# Mutating a minibinder against an HPr family phosphocarrier protein

The target was an HPr family phosphocarrier protein from an Oscillospiraceae bacterium.

Target sequence: MSVNGNFVYEIEIDTMQDAKELVGIATKLKGKIVLKSGTKFSVNAKSLLGVMLAKKLNWADLKIVMEQDHYHEFEKYIKN

Starting minibinder: SVVPSAAVRRGMRRFRRALLIPNPSEDDILAAQRAVRELDDEILRAYGLDPAAATPAEPFRAQIGMLALFGMPGRGFRRLDEAIERRRRQ

Co-folded model of the target and the binder:
């Protein structure tokens, strides 16, 4: 689904290891990739420290926002 | 090999302190986000990389390598959680 020229999916990250794996995927992909919670909280999905912060603070209703559609690479984290 | 700069050491302290806030406010979270962005840049600079470069230089490898120097590989996440819990009990 495209919103304001970005591709947005609702995601769930169960463990800190899942967070690390997500970052590892994101760093290999083109384009800006951001994790958001609400309207104010965001971290670069390519930042291990940023995603660790988001997971440790237990951000709710996480969304992955991408300039290019990498749905298949993040499919295991995407909610149905 | 890479040695942590003073800026990286300061940034790592700020990051750890942000995680110790038991009920962080919105402002605390926003400040933590800024601290992480600054720390990410300083880690890249410690590896001789320009944070403003268009290509995604190996930021994941740089972060993993730098966290290892602070004893924060996979087990480092668990140790940080334990330290946070111990502080909250004091």

All structures and binding effects described here were computed, and none was measured.

## Round 1: F15M and Q33Y

The binder's Phe15 rested on target Leu49 and Met52, while its Gln33 lay against target Phe41 and Trp59 and hydrogen-bonded to the Ser42 backbone. With F15M and Q33Y, predicted binding was much weaker. The variant could not be placed reliably on the target, so its contacts were unknown, and either mutation could have been responsible.

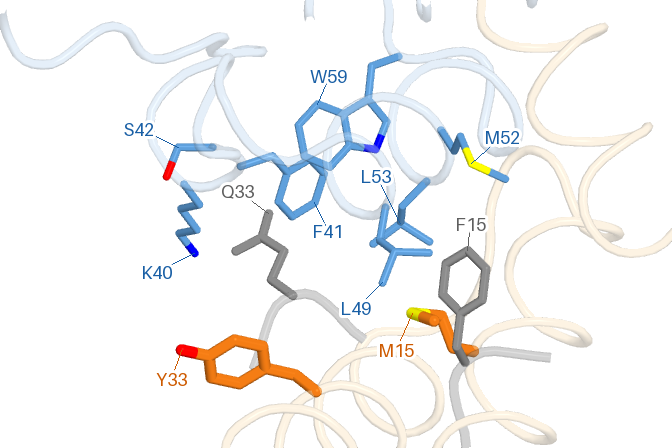
F15M and Q33Y near target Phe41, Ser42, Leu49, Met52 and Trp59, with old side chains gray, new ones orange and target residues blue. These views use one predicted model apiece and draw its polar contacts as dashes; the text counts only contacts that most of the models share.

## Round 2: I21L

I21L changed a binder loop residue with no consistent target contact. It came out ahead in the prediction and was carried forward. Leu21 only grazed target Lys56, but binder Phe77 gained contacts with target Gln17 and Lys20, suggesting a small shift in how the binder sat.

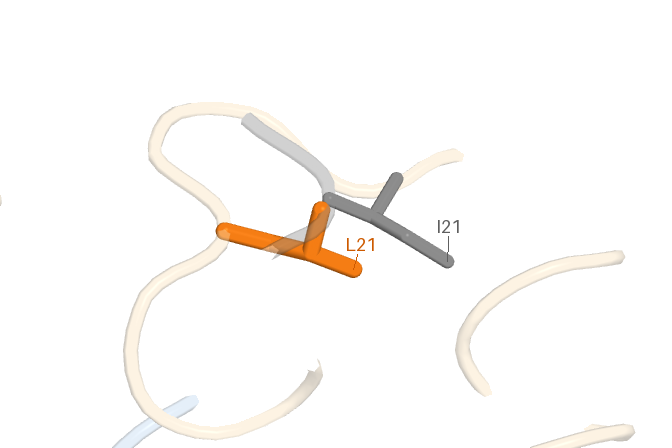
I21L, with no target residue near enough to draw.

## Round 3: L80I

Leu80, in the binder's fourth helix, just brushed target Met52. Predicted affinity decreased with L80I. Ile80 reached target Lys20, but binder Phe77 lost target Gln17, and binder Asp81 lost target Thr15 and its hydrogen bond to the Met16 backbone. Isoleucine branches close to the backbone, which may have displaced this helix.

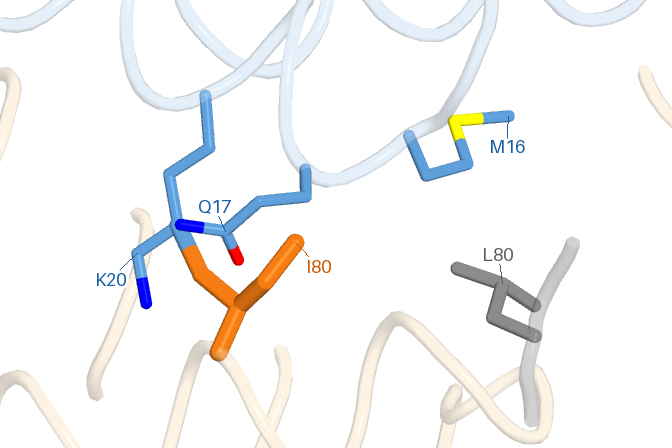
L80I beside target Met16, Gln17 and Lys20.

## Round 4: A57E

A57E lengthened a side chain in the binder's third helix that had lightly touched target Thr27. The modelled interaction got weaker. Glu57 lay against target Lys28 without forming a salt bridge, binder Gln63 gained a hydrogen bond to the target's Leu49 backbone, and binder Phe77 lost target Gln17. These mixed changes offered no clear explanation.

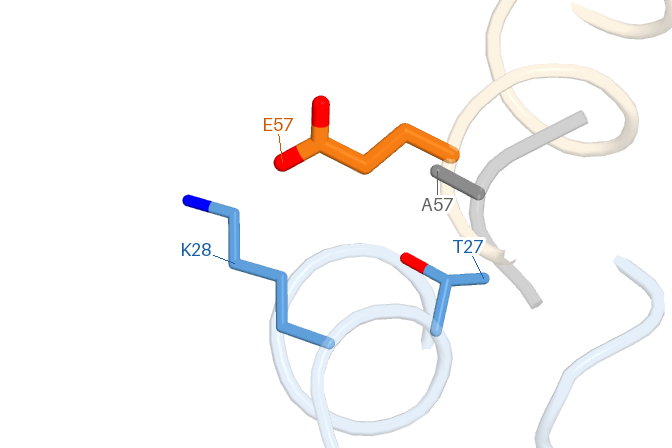
A57E beside target Thr27 and Lys28.

## Round 5: F15H and D81S

F15H replaced the binder ring on target Leu49 and Met52. D81S shortened a residue that touched target Thr15 and Met16 and hydrogen-bonded to the latter's backbone. The pair was predicted to bind more weakly. His15 kept Leu49 and bonded to its backbone but lost Met52, while Ser81 had no lasting contact. Reduced hydrophobic cover, the lost Asp81 bond or both could have mattered.

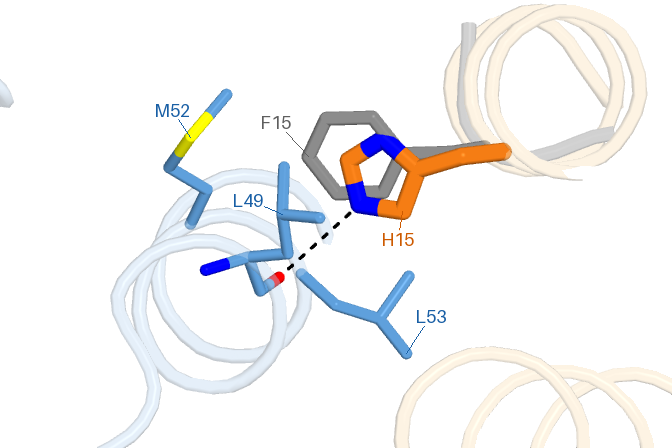
F15H beside target Leu49, Met52 and Leu53.

## Round 6: E26K and F77N

Binder Glu26 touched target Phe41 and formed a salt bridge with Lys40, and binder Phe77 covered target Met16, Gln17, Lys20, Leu48 and Met52. E26K with F77N came out far behind in the prediction. Lys26 put a positive charge next to Lys40, and Asn77 left its largely hydrophobic patch uncovered. Repulsion and lost packing were both plausible causes.

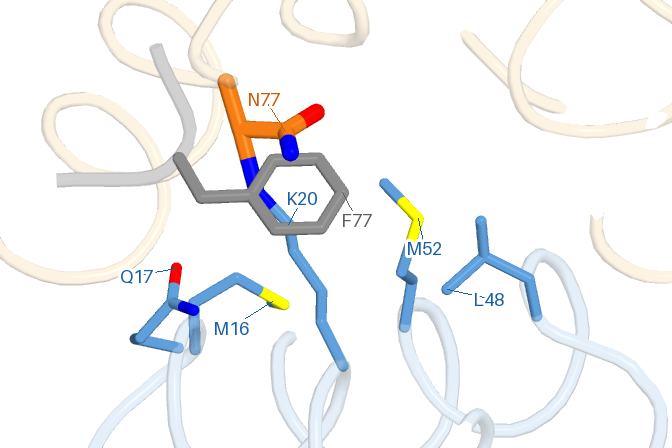
F77N with target Met16, Gln17, Lys20, Leu48 and Met52.

## Round 7: L20R and F77D

L20R changed a binder residue without regular target contact, and F77D replaced the ring on the target's Met16 patch. Predicted binding was weaker. Neither new residue engaged the target, and binder Phe60 and Ile64 both lost target Lys20. A short, charged aspartate probably suited that patch poorly, though an Arg20 effect could not be excluded.

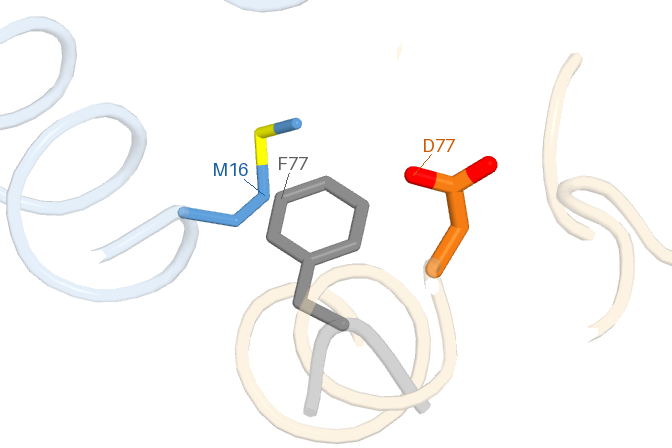
F77D near target Met16.

## Round 8: V2F

Val2, at the binder's N terminus, made no stable contact with the target. V2F caused a large decrease in predicted affinity. Phe2 made none either. Elsewhere, binder Phe15 gained target Leu53, while binder Phe60 and Phe77 lost target Lys20 and Gln17, respectively. The contacts did not account for so large an effect.

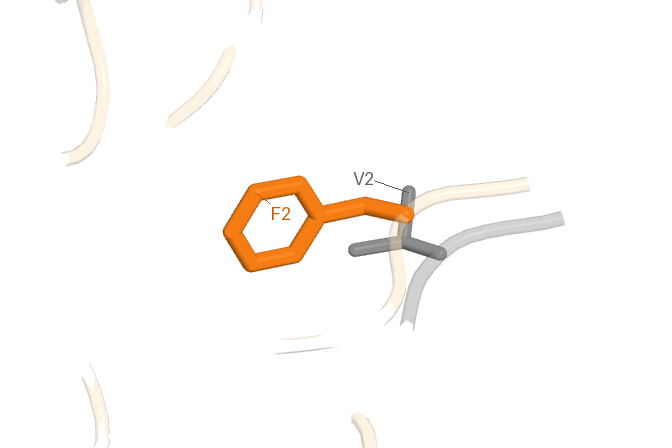
V2F, with no target residue within drawing range.

## Round 9: I64A and F77K

I64A trimmed a binder side chain lying on target Lys20 and Leu48, and F77K put a positive charge in place of the ring on Met16 and its neighbors. The variant came out behind in the prediction. Ala64 barely reached Leu48, and Lys77 found no steady partner. Both mutations removed hydrophobic packing, the likely shared cost.

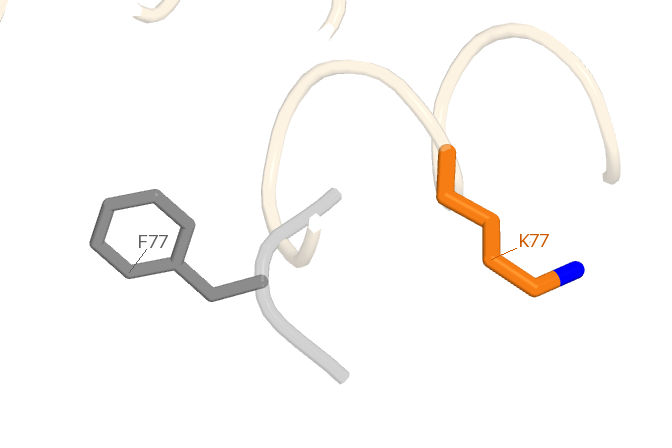
F77K, with no target residue close enough to show.

## Round 10: L30W

Leu30, in the binder's second helix, sat against target Lys40 and Phe41. With L30W, the modelled interaction got weaker. Trp30 kept Lys40 but lost Phe41, so the bulky indole may have fitted this spot poorly.

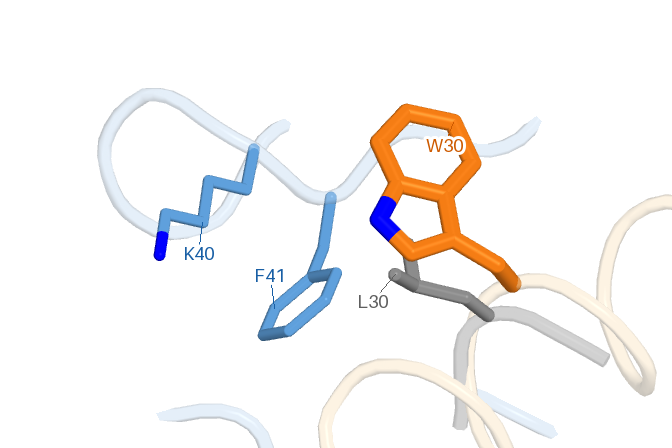
L30W beside target Lys40 and Phe41.

## Round 11: A57E and F77L

A57E returned at the binder position grazing target Thr27, now with F77L at the ring spanning target Met16, Gln17, Lys20, Leu48 and Met52. Predicted affinity increased, and both mutations joined the best design so far.

Leu77 kept Met16 and Lys20, while Glu57 skimmed Thr27 and Lys28. Binder Leu21 gained a backbone hydrogen bond to target Lys56, Gln63 one to the target's Leu49 backbone, and Asp81 a salt bridge with target Lys55, although the second helix lost some packing on target Phe41. Since A57E alone had fallen behind in the prediction, F77L made the difference in this background. Unlike asparagine, aspartate or lysine, leucine preserved hydrophobic contact, and its smaller size perhaps let the binder settle differently.

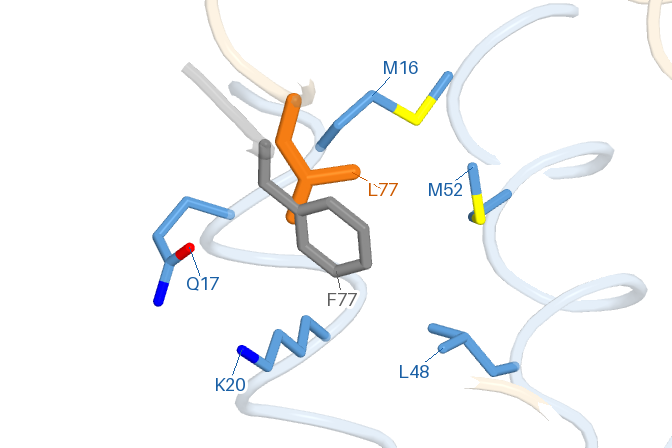
F77L with target Met16, Gln17, Lys20, Leu48 and Met52.

## Round 12: E57D and L80G

Binder Glu57 lightly touched target Thr27 and Lys28, and Leu80 now rested on target Met16. After E57D and L80G, predicted binding was far weaker. Both positions lost contact, and binder Leu19 and Leu21 lost their backbone hydrogen bonds to target Lys56. Aspartate and especially glycine favor helices less than the residues they replaced, which may have compounded the lost packing.

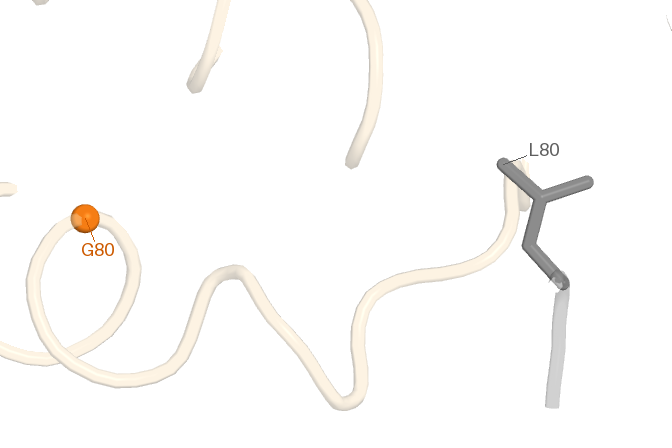
L80G, with no target residue near enough to appear.

## Round 13: F60Y

F60Y added a hydroxyl to the binder ring nestled among target Lys20, Val23, Gly24, Thr27 and Leu48. This design was predicted to bind more weakly. Tyr60 retained those contacts and hydrogen-bonded to the Lys20 backbone. Burying a polar group in this snug site may have cost more than the bond returned.

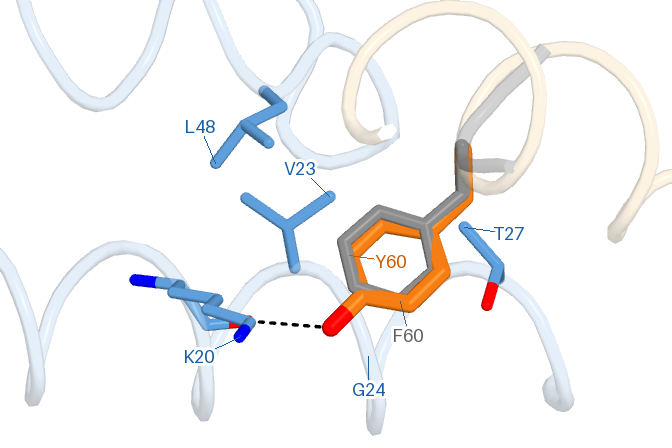
F60Y among target Lys20, Val23, Gly24, Thr27 and Leu48.

## Round 14: A35L and D40E

In the binder's second helix, Ala35 had no persistent target contact and Asp40 hydrogen-bonded to target Ser47. With A35L and D40E, the modelled interaction got stronger, and both were kept. Glu40 maintained the bond, while Leu35 stayed off the target. Binder Leu19 regained target Leu53, and target Phe41 traded binder Gln33 for Ile29. Better helix stability or glutamate's longer reach might have helped, but neither mutation was tested alone.

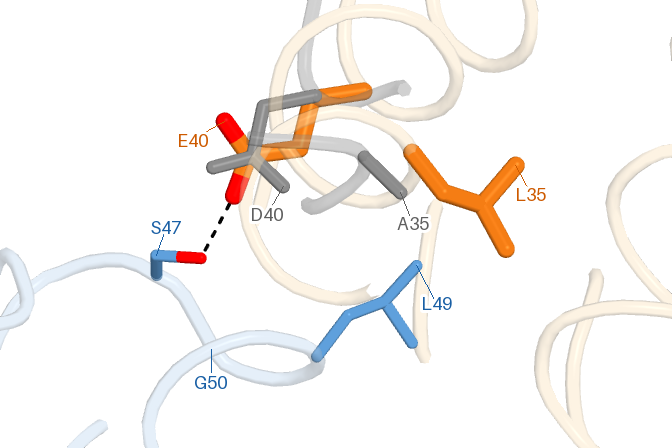
A35L and D40E near target Ser47, Leu49 and Gly50.

## Round 15: E26D and A53R

E26D shortened the binder's salt-bridge partner for target Lys40, and A53R changed a binder loop residue that did not engage the target. Predicted affinity was essentially unchanged, and the pair was not adopted. Asp26 preserved the bridge and Arg53 made no lasting contact, which probably explained the tie.

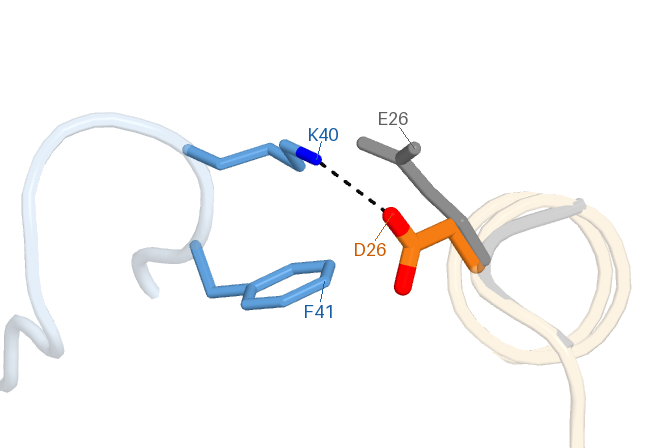
E26D beside target Lys40 and Phe41.

## Round 16: E26D and L30A

E26D, at the bridge to target Lys40, was next paired with L30A, at a binder position that by now had lost its target contacts. The variant came out level in the prediction and was not kept. The bridge survived and Ala30 touched nothing consistently, suggesting that Leu30 was dispensable in this pose.

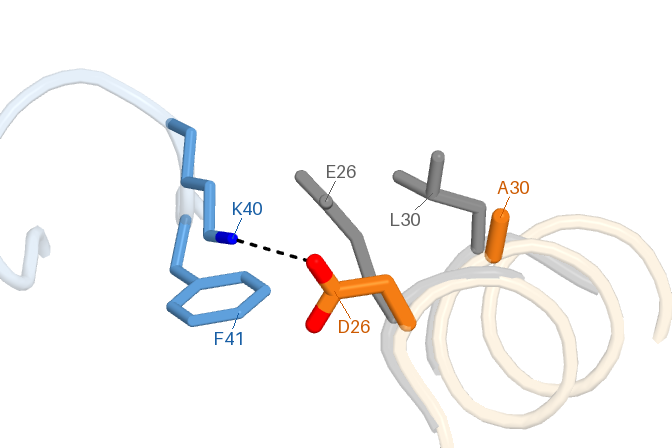
E26D and L30A near target Lys40 and Phe41.

## Round 17: E26D

Here E26D alone replaced the binder glutamate paired with target Lys40. Predicted binding stayed about the same, so Glu26 remained. Aspartate again formed the salt bridge, implying that charge mattered more than length.

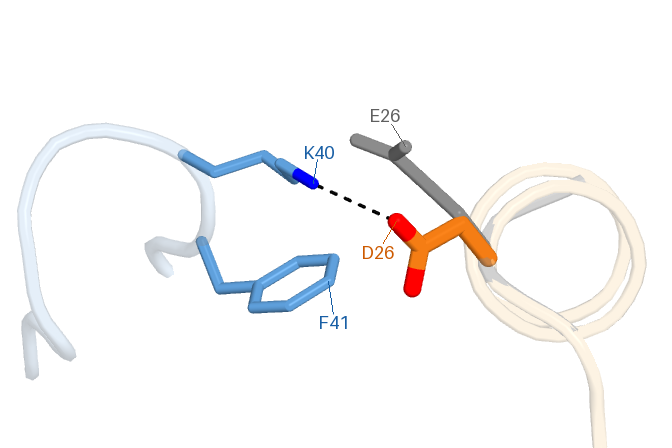
E26D alone, next to target Lys40 and Phe41.

## Round 18: L19I and L21Y

Binder Leu19 lay on target Met52, Leu53 and Lys56, and both it and Leu21 made backbone hydrogen bonds to Lys56. L19I with L21Y decreased predicted affinity. Those contacts persisted, and Ile19 added target Met16. However, binder Asp81 lost its bridge to target Lys55, and binder Ile64 and Ile84 lost target Lys20 and Lys56, respectively. The new shapes may have nudged neighboring helices out of place.

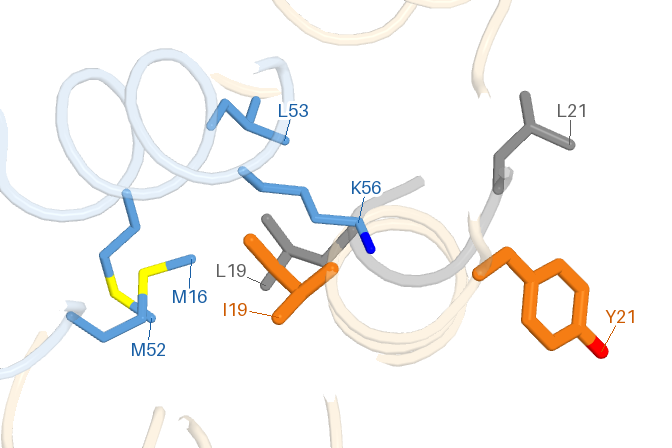
L19I and L21Y near target Met16, Met52, Leu53 and Lys56.

## Round 19: I29L and R88I

Binder Ile29 sat on target Phe41 and Leu57, while Arg88 grazed target Lys56. The combination of I29L and R88I was predicted to bind much more weakly. Leu29 added target Trp59, but Ile88 made no firm contact. Binder Pro24 lost target Lys56, and Asp81 lost target Thr15 and the Lys55 bridge. Those losses may have contributed, but could not be assigned to either mutation.

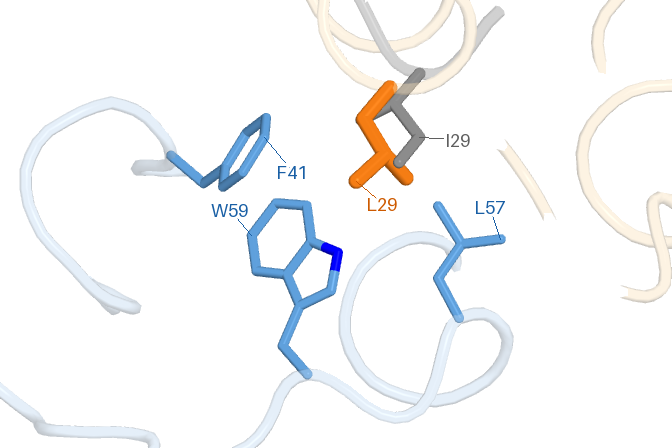
I29L beside target Phe41, Leu57 and Trp59.

## The best design and what the target wants

The best design overall came from round 14 and carried I21L, A35L, D40E, A57E and F77L. It came out far ahead of the starting binder in the prediction, with a confidently modelled interface.

Final minibinder: SVVPSAAVRRGMRRFRRALLLPNPSEDDILAAQRLVRELEDEILRAYGLDPAAATPEEPFRAQIGMLALFGMPGRGLRRLDEAIERRRRQ

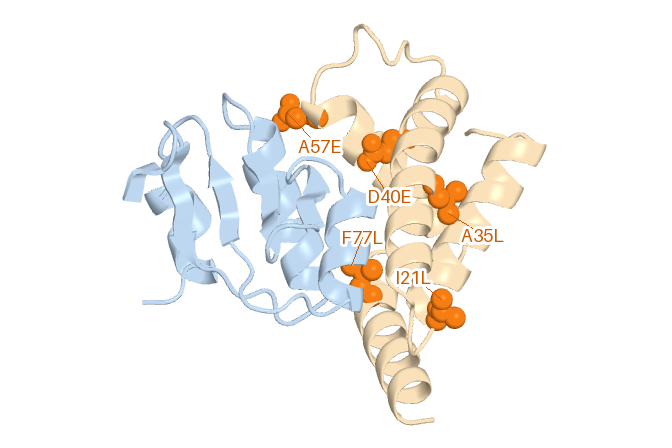
The final complex, with the target pale blue, the binder pale orange and side chains differing from the start shown as orange spheres.

The predictions favored hydrophobic cover over the target's Leu48, Leu49, Met52 and Leu53, supplied by binder Phe15, Leu19, Ala32, Val36, Leu39 and Leu67, with Ile29 on target Phe41 and Leu57. Several of these were never mutated, so their roles rested on modelled contacts. Binder position 60 preferred phenylalanine to tyrosine over target Val23 and Gly24. Around target Met16 and Lys20, the favored arrangement was leucine at binder positions 77 and 80, with isoleucine at 64.

Among polar contacts, the predictions favored either acidic residue at binder position 26 for target Lys40, Glu40 for target Ser47, and Asp81 for target Lys55 and the Met16 backbone. Binder Gln33 bonded to the target backbone at Ser42, and Gln63 at Leu48 and Leu49, while the backbones of binder Leu19 and Leu21 held target Lys56.

The predictions argued against polar or charged residues at binder position 77, a positive charge at 26, tryptophan at 30, phenylalanine at 2, and isoleucine or glycine at 80, although the evidence on 26, 77 and glycine came from paired mutations. They also favored preserving the overall fit, since an added local contact often came with losses elsewhere.